# Minibinder variants against LptC

The target was the lipopolysaccharide export system protein LptC from Thioalkalivibrio.

Target sequence: MSLRRASIVLVATTVTALGFWLGRDVEQRLEVFISPAPDTPELYMEQFTLTVTGADGLPRHSIRGERMEQYQLDGSSLVETPVMVMNQPDAPDWTLNAEQAWVSPDGEEVRLYGAVHMSRPEGPAHATVDIHTRDVTVWPEPQRAESEAPVQVRSPQYQVDGTGLRADLQTSILELLHDADATYFP

Starting binder: MGFRVDIDKPDEFTINGVPLRPEREPGLEPYSEQRQEITAPDGSRFAVVYVFEYGELVAFTVFQLPRLPQ

Folding the sequences together gives this model.
């Protein structure tokens, strides 16, 4: 039996585009309707961006990707080629890139798989920071990130290496768990 | 409780909240080093090497050492 998947995707894409175009300040929550099957994703999207805002209406973080699939059994999502942005009040935003992400049903935990690049660009009072690691778990609300993998931190005046990372992206404090070494160039 | 880095204050690297600083004033040699070892309260150990050129600090390196046997 030919499923209506192509029609559902087309309608959802069209509604999203029209809704966005009609209201510039309208925050459109994607209510995607699919005919779920027990062993297949409940819905999927391509070229998507999801933004989470705080109670004050200001952005807190966002995630975008080439493809997302949400699963009926538990409401979790799998994202291909995710780009996650963590908004900062007094510093440039953190951007996290990975090969895949798993997103918990409540959005409180994001697991980034494969090679992970976490970066913050230069700002008026902040130097560029680049962090390379693998397999990072992120808690977007407290803006914490953790990995057990090897880590490389690079900035113009220092470099840090180690195995295992706990990062507080709000306070810019990193903890290296094992075999840490660092060099600072004043 | 490990090696902590404030990425916005790289001259304030700390081990268990203690700032890293050379134990002695350097001379004016073209090149010199000072070495120190730090043991944190949790038993983790670190070595620090400060590099000076003509009395100016030009780099320091921190690396974690193996724990001592108990």
């Amino acid at each position: 039996m030919s499923l209506r998947r192509a029609s559902i995707v087309l309608v959802a894409t069209t509604v999203t585009a029209l809704g966005f175009w009609l209201g510039r300040d309208v925050e459109q929550r994607l209510e995607v309707f699919i005919s779920p099957a027990p062993d297949t994703p409940e819905l999927y999207m391509e070229q998507f961006t999801l933004t989470v805002t705080g109670a004050d209406g200001l952005p807190r973080h966002s995630i975008r990707g080439e493809r997302m699939e949400q699963y009926q059994l538990d409401g979790s999502s799998l994202v291909e080629t995710p780009v996650m942005v963590m908004n900062q009040p007094d510093a440039p935003d953190w951007t996290l890139n990975a090969e895949q992400a798993w997103v918990s049903p409540d959005g409180e935990e994001v697991r980034l798989y494969g090679a992970v690049h976490m970066s913050r660009p230069e700002g008026p009072a902040h130097a560029t920071v680049d962090i390379h690691t693998r397999d990072v778990t992120v808690w977007p609300e407290p803006q914490r990130a953790e990995s057990e993998a090897p880590v490389q931190v690079r900035s113009p005046q220092y470099q840090v290496d180690g195995t295992g990372l706990r990062a507080d992206l709000q306070t810019s404090i990193l903890e290296l768990l094992h075999d840490a070494d660092a060099t600072y160039f004043p | 409780m490990g090696f902590r880095v404030d990425i916005d204050k790289p001259d304030e690297f700390t081990i268990n909240g203690v700032p890293l600083r050379p134990e002695r004033e350097p001379g004016l040699e073209p090149y010199s080093e000072q070495r120190q070892e730090i043991t944190a309260p949790d038993g983790s150990r670190f070595a620090v090497v400060y590099v000076f050129e003509y009395g100016e600090l030009v780099a320091f390196t921190v690396f974690q050492l193996p724990r001592l046997p108990q």

Binding was never measured; every structure and outcome here came from a structure prediction model.

## 1. p.Phe3Arg

The p.Phe3Arg mutant ranked lower than the starting design. Phe3, in the binder's first strand, had made a backbone hydrogen bond with target Leu176 and rested against Leu176, Ala180 and Ala182. With arginine, the binder could not be placed reliably, plausibly because this nonpolar patch offered a charge no partner.

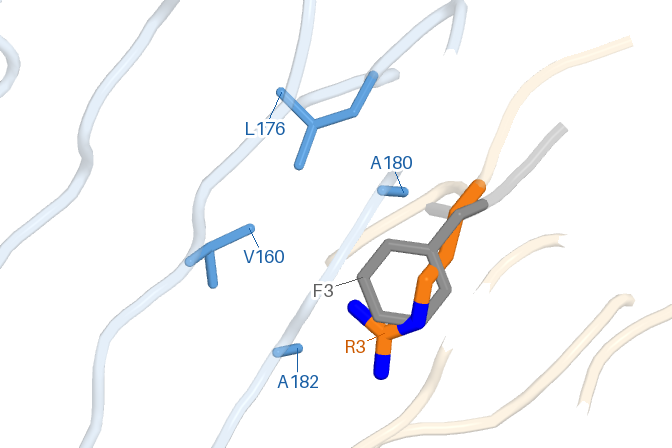
Binder p.Phe3Arg, with the old side chain gray, the new one orange, and target Val160, Leu176, Ala180 and Ala182 blue. These views use one predicted model apiece and draw its polar contacts as dashes; the discussion ignores those that don't recur across predictions.

## 2. p.Leu57Lys and p.Phe60Tyr

Together, p.Leu57Lys and p.Phe60Tyr scored about level with the start. In the binder's fourth strand, Lys57 only grazed target Pro186, where leucine had packed. Tyr60 kept phenylalanine's packing and backbone hydrogen bond with target Tyr184, as might be expected of a similar ring.

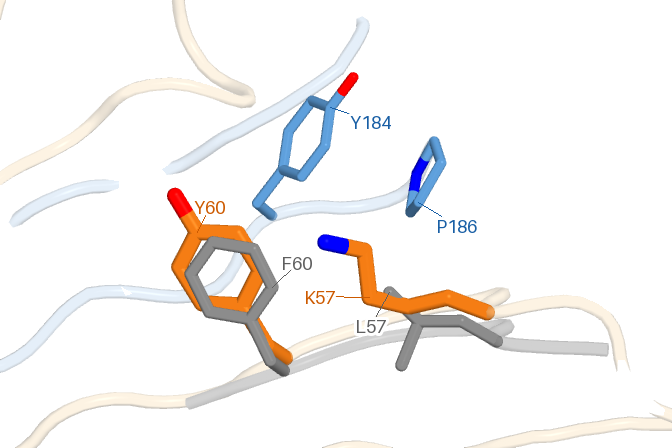
Binder p.Leu57Lys and p.Phe60Tyr beside target Tyr184 and Pro186.

## 3. p.Met1His

The p.Met1His substitution left the ranking essentially unchanged. The binder's first residue lost a backbone-mediated hydrogen bond to target Glu175, suggesting that this terminal contact mattered little.

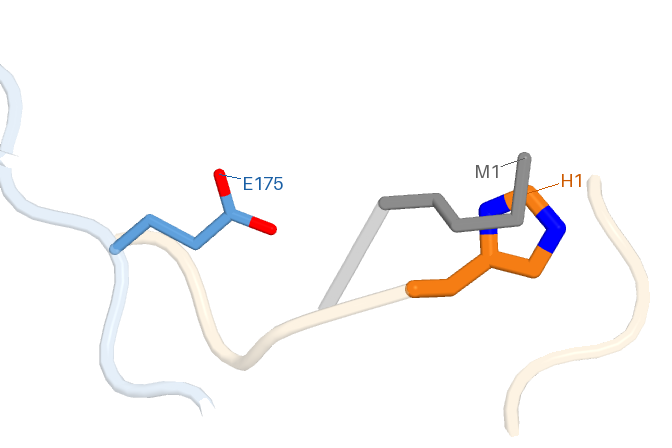
Binder p.Met1His near target Glu175.

## 4. p.Lys9Pro and p.Phe60Ile

Combining p.Lys9Pro with p.Phe60Ile gave a large predicted gain, and this became the best design so far. Neither residue at loop position 9 touched the target consistently, and Ile60 kept the backbone bond and packing with target Tyr184. Nearby, binder Pro10 and Asp11 left Tyr184, while Phe13 came against it.

Proline may have stiffened the loop in a useful shape, and β-branched isoleucine suits a strand, but their contributions were not separated.

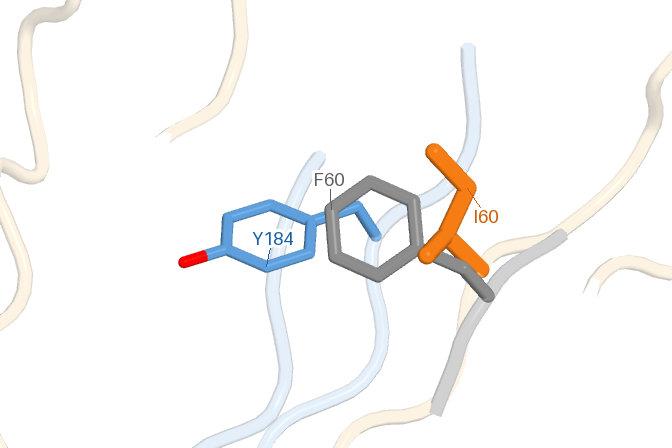
Binder p.Phe60Ile beside target Tyr184.

## 5. p.Val5Phe and p.Phe13Leu

The mutant carrying p.Val5Phe and p.Phe13Leu scored far below the best design so far. Binder Val5 had contacted target Val160 from the first strand, and Phe13 had reached target Tyr184 from a loop. No dependable complex emerged, so either added bulk at position 5 or the missing ring at 13 could have been responsible.

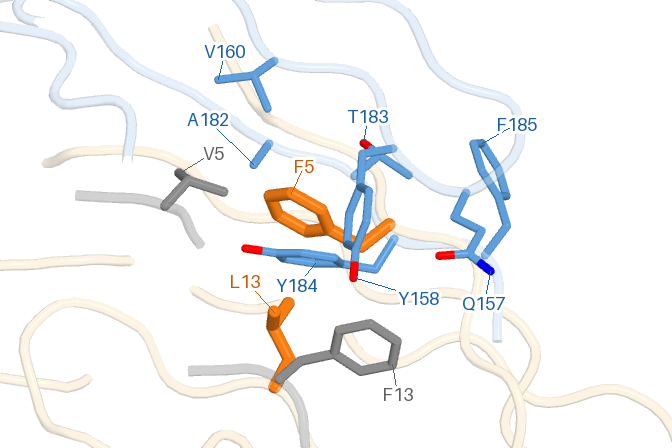
Binder p.Val5Phe and p.Phe13Leu laid onto the earlier pose, with target residues including Tyr158, Val160 and Tyr184.

## 6. p.Val5Leu and p.Ile7Leu

Pairing p.Val5Leu with p.Ile7Leu made no clear difference, and neither was kept. Binder Leu5 reached beyond target Val160 to Val153, Tyr158 and Leu174. In the following loop, Leu7 retained isoleucine's contacts and added target Tyr158. Binder Phe3, Arg4 and Asp8 lost some packing, which may have offset these additions.

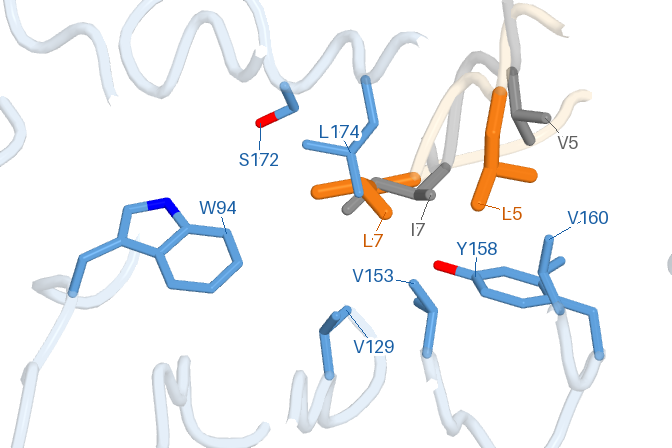
Binder p.Val5Leu and p.Ile7Leu among target residues including Trp94, Val153, Tyr158 and Leu174.

## 7. p.Val5Ile and p.Ile7Leu

With p.Val5Ile and p.Ile7Leu, the binder ranked alongside the best design so far, which stayed in place. Ile5 added packing against target Leu174, and Leu7 again reached target Tyr158. These hydrophobic sites appeared to tolerate aliphatic exchanges without rewarding them.

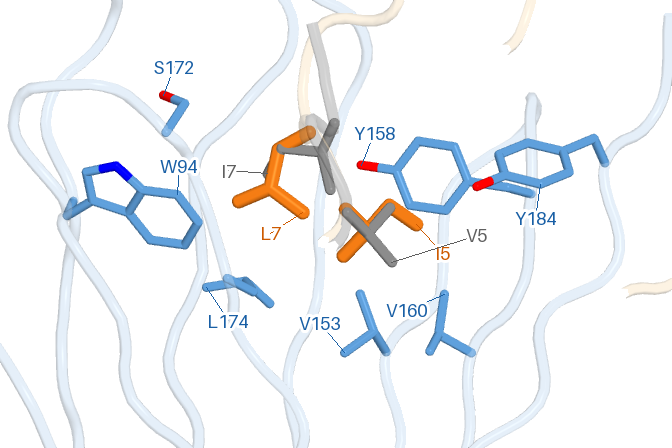
Binder p.Val5Ile and p.Ile7Leu with target residues including Trp94, Tyr158, Val160 and Leu174.

## 8. p.Thr14Arg

The p.Thr14Arg mutant ranked higher and was carried forward. Threonine at this loop position had scarcely reached target Tyr184, whereas Arg14 made a backbone-mediated hydrogen bond to it. Neighbouring Phe13 also gained contact with target Phe185. No new salt bridge appeared, so the benefit may have come from a better-seated loop.

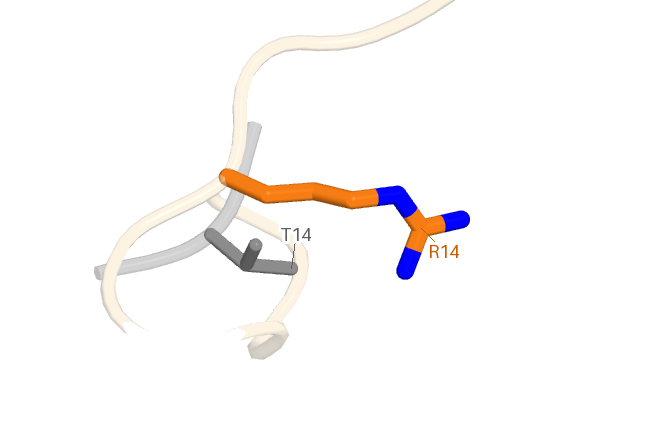
Binder p.Thr14Arg, with no target residue near enough to be drawn.

## 9. p.Arg4His and p.Ala59His

Introducing p.Arg4His and p.Ala59His produced a large predicted loss. Binder Arg4 had lain across target Ile173 and Glu175, a reasonable setting for a long side chain with a positive tip. Binder Ala59 had skimmed target Thr183 through Pro186, where histidine might have been too bulky. The mutant's placement was too uncertain to check either explanation.

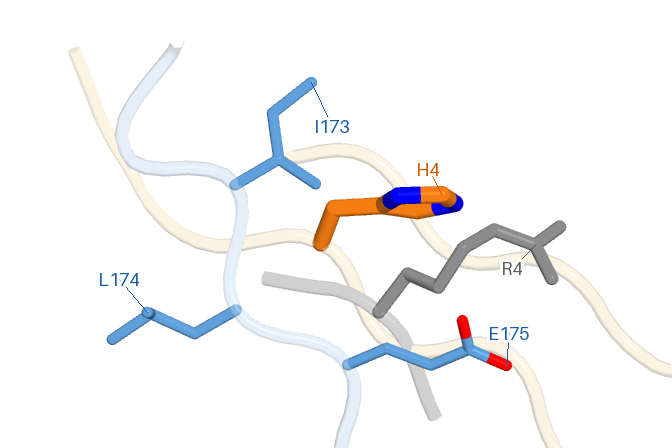
Binder p.Arg4His beside target Ile173, Leu174 and Glu175.

## 10. p.Asp6Val and p.Ile7Tyr

The p.Asp6Val and p.Ile7Tyr mutant ranked far worse. Binder Asp6 had touched target Ile173, while Ile7 had nestled among target Trp94, Tyr158, Ser172 and Leu174. No trustworthy binding arrangement was found. Tyrosine may have overfilled that pocket, although the change at position 6 could also have contributed.

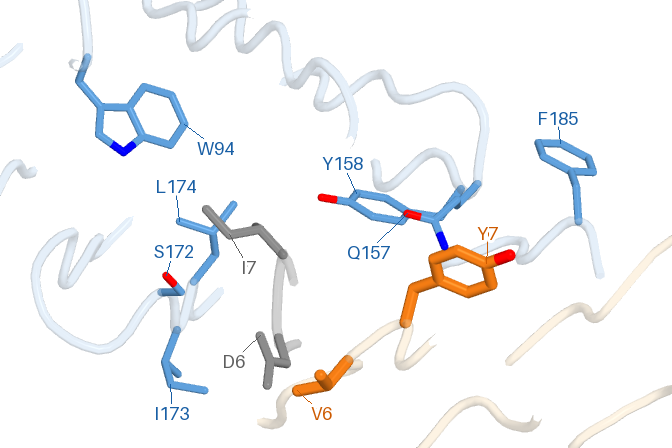
Binder p.Asp6Val and p.Ile7Tyr overlaid on the earlier pose, with target residues including Trp94, Tyr158 and Ile173.

## 11. p.Ala59Phe and p.Gln64Ile

With p.Ala59Phe and p.Gln64Ile, the binder was predicted to bind more weakly. It also docked differently. Gln64 had lightly touched target Ala180, but Ile64 took over Val5's backbone bond to target Leu174 and packed into the surrounding hydrophobic patch. Phe59 had no consistent target contact. Extra hydrophobicity on the fourth strand may have encouraged this competing arrangement.

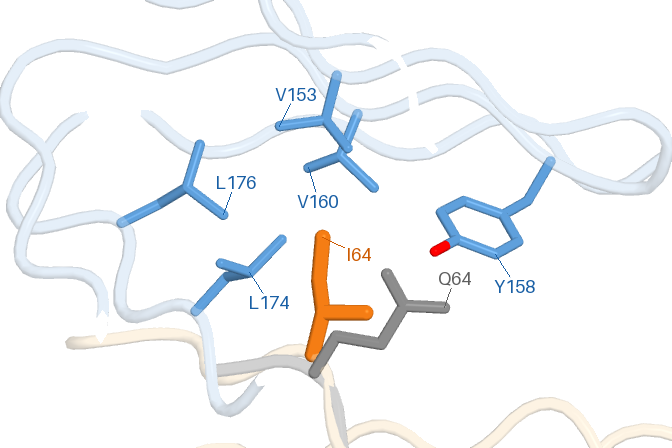
Binder p.Gln64Ile, with the old binder laid onto the new pose, beside target Val153, Tyr158, Val160, Leu174 and Leu176.

## 12. p.Val5Phe and p.Thr61Lys

The combination of p.Val5Phe and p.Thr61Lys scored above the best design so far and replaced it. Binder Phe5 kept valine's contacts with target Val160 and Leu174 and extended to Val153 and Tyr158. On the fourth strand, Lys61 lost threonine's hydrogen bond to target Thr183.

Fuller packing by the ring seemed the likelier cause, though the two substitutions were not isolated. Since Phe5 fitted here, suspicion for the fifth mutant's loss shifted toward p.Phe13Leu.

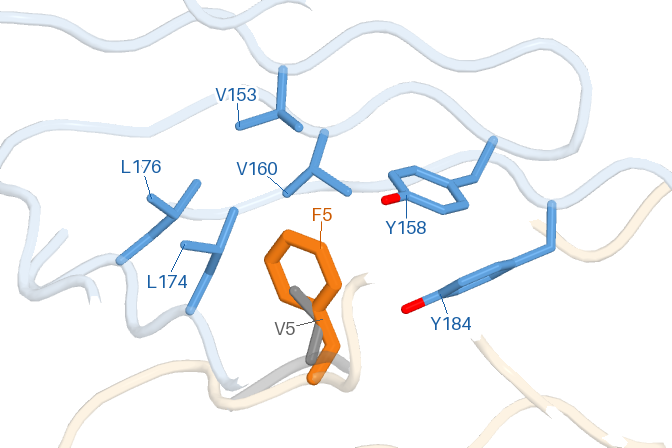
Binder p.Val5Phe among target residues including Val153, Tyr158, Val160 and Leu174.

## 13. p.Gly2Asp and p.Phe13Asp

Making both p.Gly2Asp and p.Phe13Asp sent the ranking much lower. Binder Gly2 had hydrogen-bonded through the backbone to target Glu175; Asp2 instead put a like charge beside it. Binder Phe13 had covered target Gln157, Tyr184, Phe185 and Pro186, but Asp13 retained only Tyr184. Repulsion and lost packing were both plausible costs.

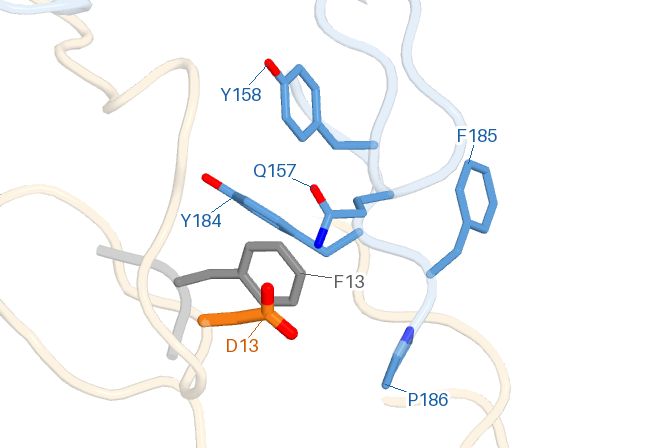
Binder p.Phe13Asp with target Gln157, Tyr158, Tyr184, Phe185 and Pro186.

## 14. p.Ile7Leu

Alone, p.Ile7Leu scored about the same as the best design so far and was not kept. Leucine preserved the hydrogen bonds to target Tyr158 and Ser172 and most of the packing, but lost Val129. Binder Phe13 also shed contacts without a clear penalty.

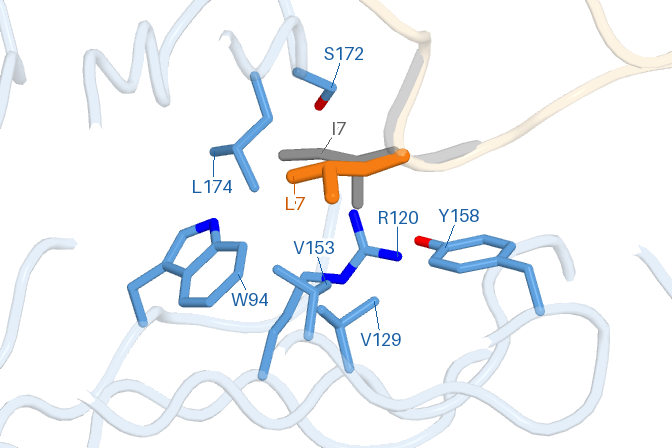
Binder p.Ile7Leu among target residues including Trp94, Val129, Ser172 and Leu174.

## 15. p.Asp8Leu and p.Phe13Ile

The p.Asp8Leu and p.Phe13Ile mutant was predicted to bind far more weakly. Binder Asp8 had formed a salt bridge with target Arg120; leucine packed against Arg120, His126 and Ser172 but could not replace the charge pairing. Ile13 reached only target Tyr184. Either loop substitution could have explained the loss.

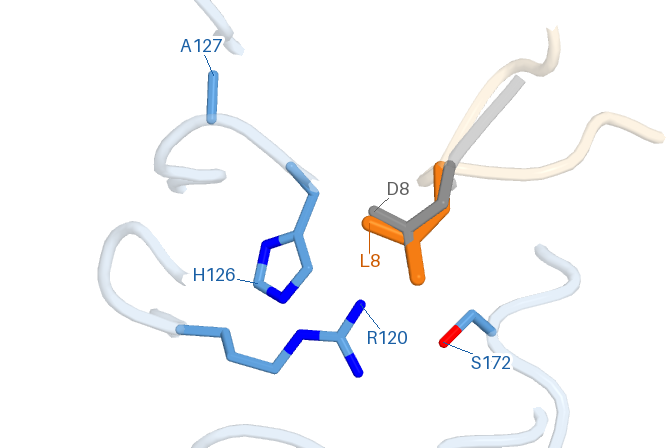
Binder p.Asp8Leu beside target Arg120, His126, Ala127 and Ser172.

## 16. p.Phe5Leu

The single substitution p.Phe5Leu ranked worse. Leucine kept the backbone bond to target Leu174 and still touched Tyr158 and Val160, but exchanged Val153 for Tyr184. This direct comparison favored phenylalanine, probably because its broad ring filled the patch better.

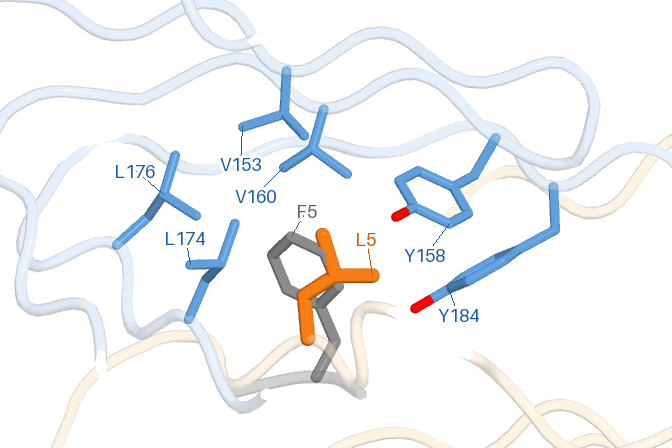
Binder p.Phe5Leu with target residues including Val153, Val160, Leu174 and Tyr184.

## 17. p.Met1Ser and p.Phe63Arg

Together, p.Met1Ser and p.Phe63Arg brought a predicted gain, and both were kept. Ser1, like methionine, hardly touched target Glu175. On the fourth strand, Phe63 had packed against target Asp181, whereas Arg63 only brushed Ala180 and Asp181. A positive charge near aspartate might have helped, but no salt bridge formed, and the contacts did not explain the gain.

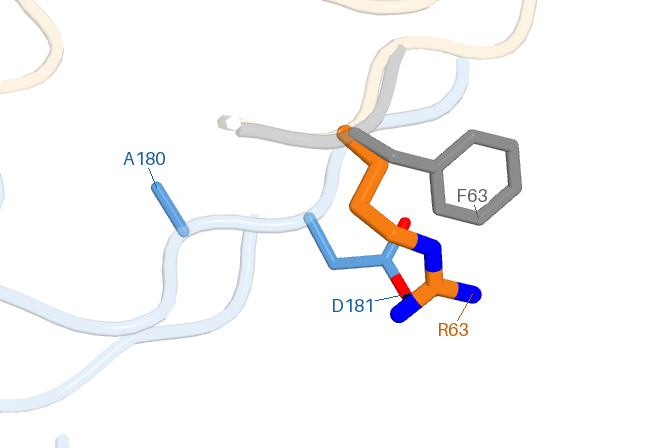
Binder p.Phe63Arg near target Ala180 and Asp181.

## The overall best and what the predictions favored

Mutant 17 ranked highest, far above the start. It carried p.Met1Ser, p.Val5Phe, p.Lys9Pro, p.Thr14Arg, p.Phe60Ile, p.Thr61Lys and p.Phe63Arg, and its interface was predicted with confidence.

Final binder: SGFRFDIDPPDEFRINGVPLRPEREPGLEPYSEQRQEITAPDGSRFAVVYVFEYGELVAIKVRQLPRLPQ

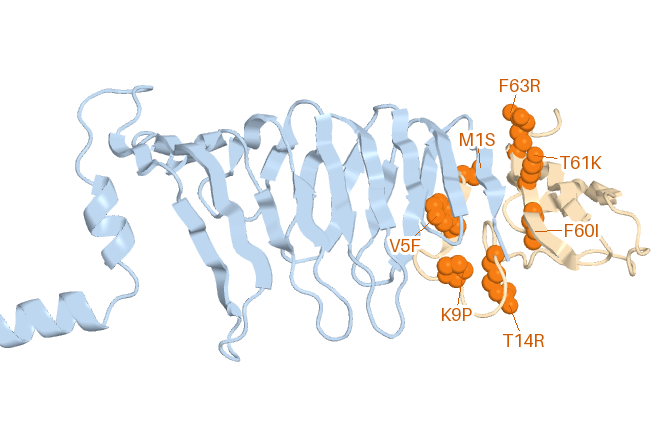
The whole final complex, with the target pale blue, the binder pale orange, and side chains differing from the start as orange spheres.

The predictions favored backbone pairing along two stretches. Binder residues 3, 5 and 7 bonded to target Leu176, Leu174 and Ser172, and binder residues 60, 62 and 64 to target Tyr184, Ala182 and Ala180.

Along the first stretch, they favored hydrophobic side chains sized to their sites: phenylalanine at 3 and 5, and isoleucine or leucine at 7. Arg14 helped on its own. Support for keeping Gly2, Arg4, the salt-bridging Asp8 and the aromatic Phe13 came only from double mutants, although every mutant that replaced Phe13 ranked far lower. Pro9 with Ile60, and Ser1 with Arg63, were likewise favored only as pairs.

The predictions argued against arginine at binder position 3. More tentatively, they disfavored an acid beside target Glu175, tyrosine at binder position 7, bulky rings at 59, and added fourth-strand hydrophobicity that could shift the pose.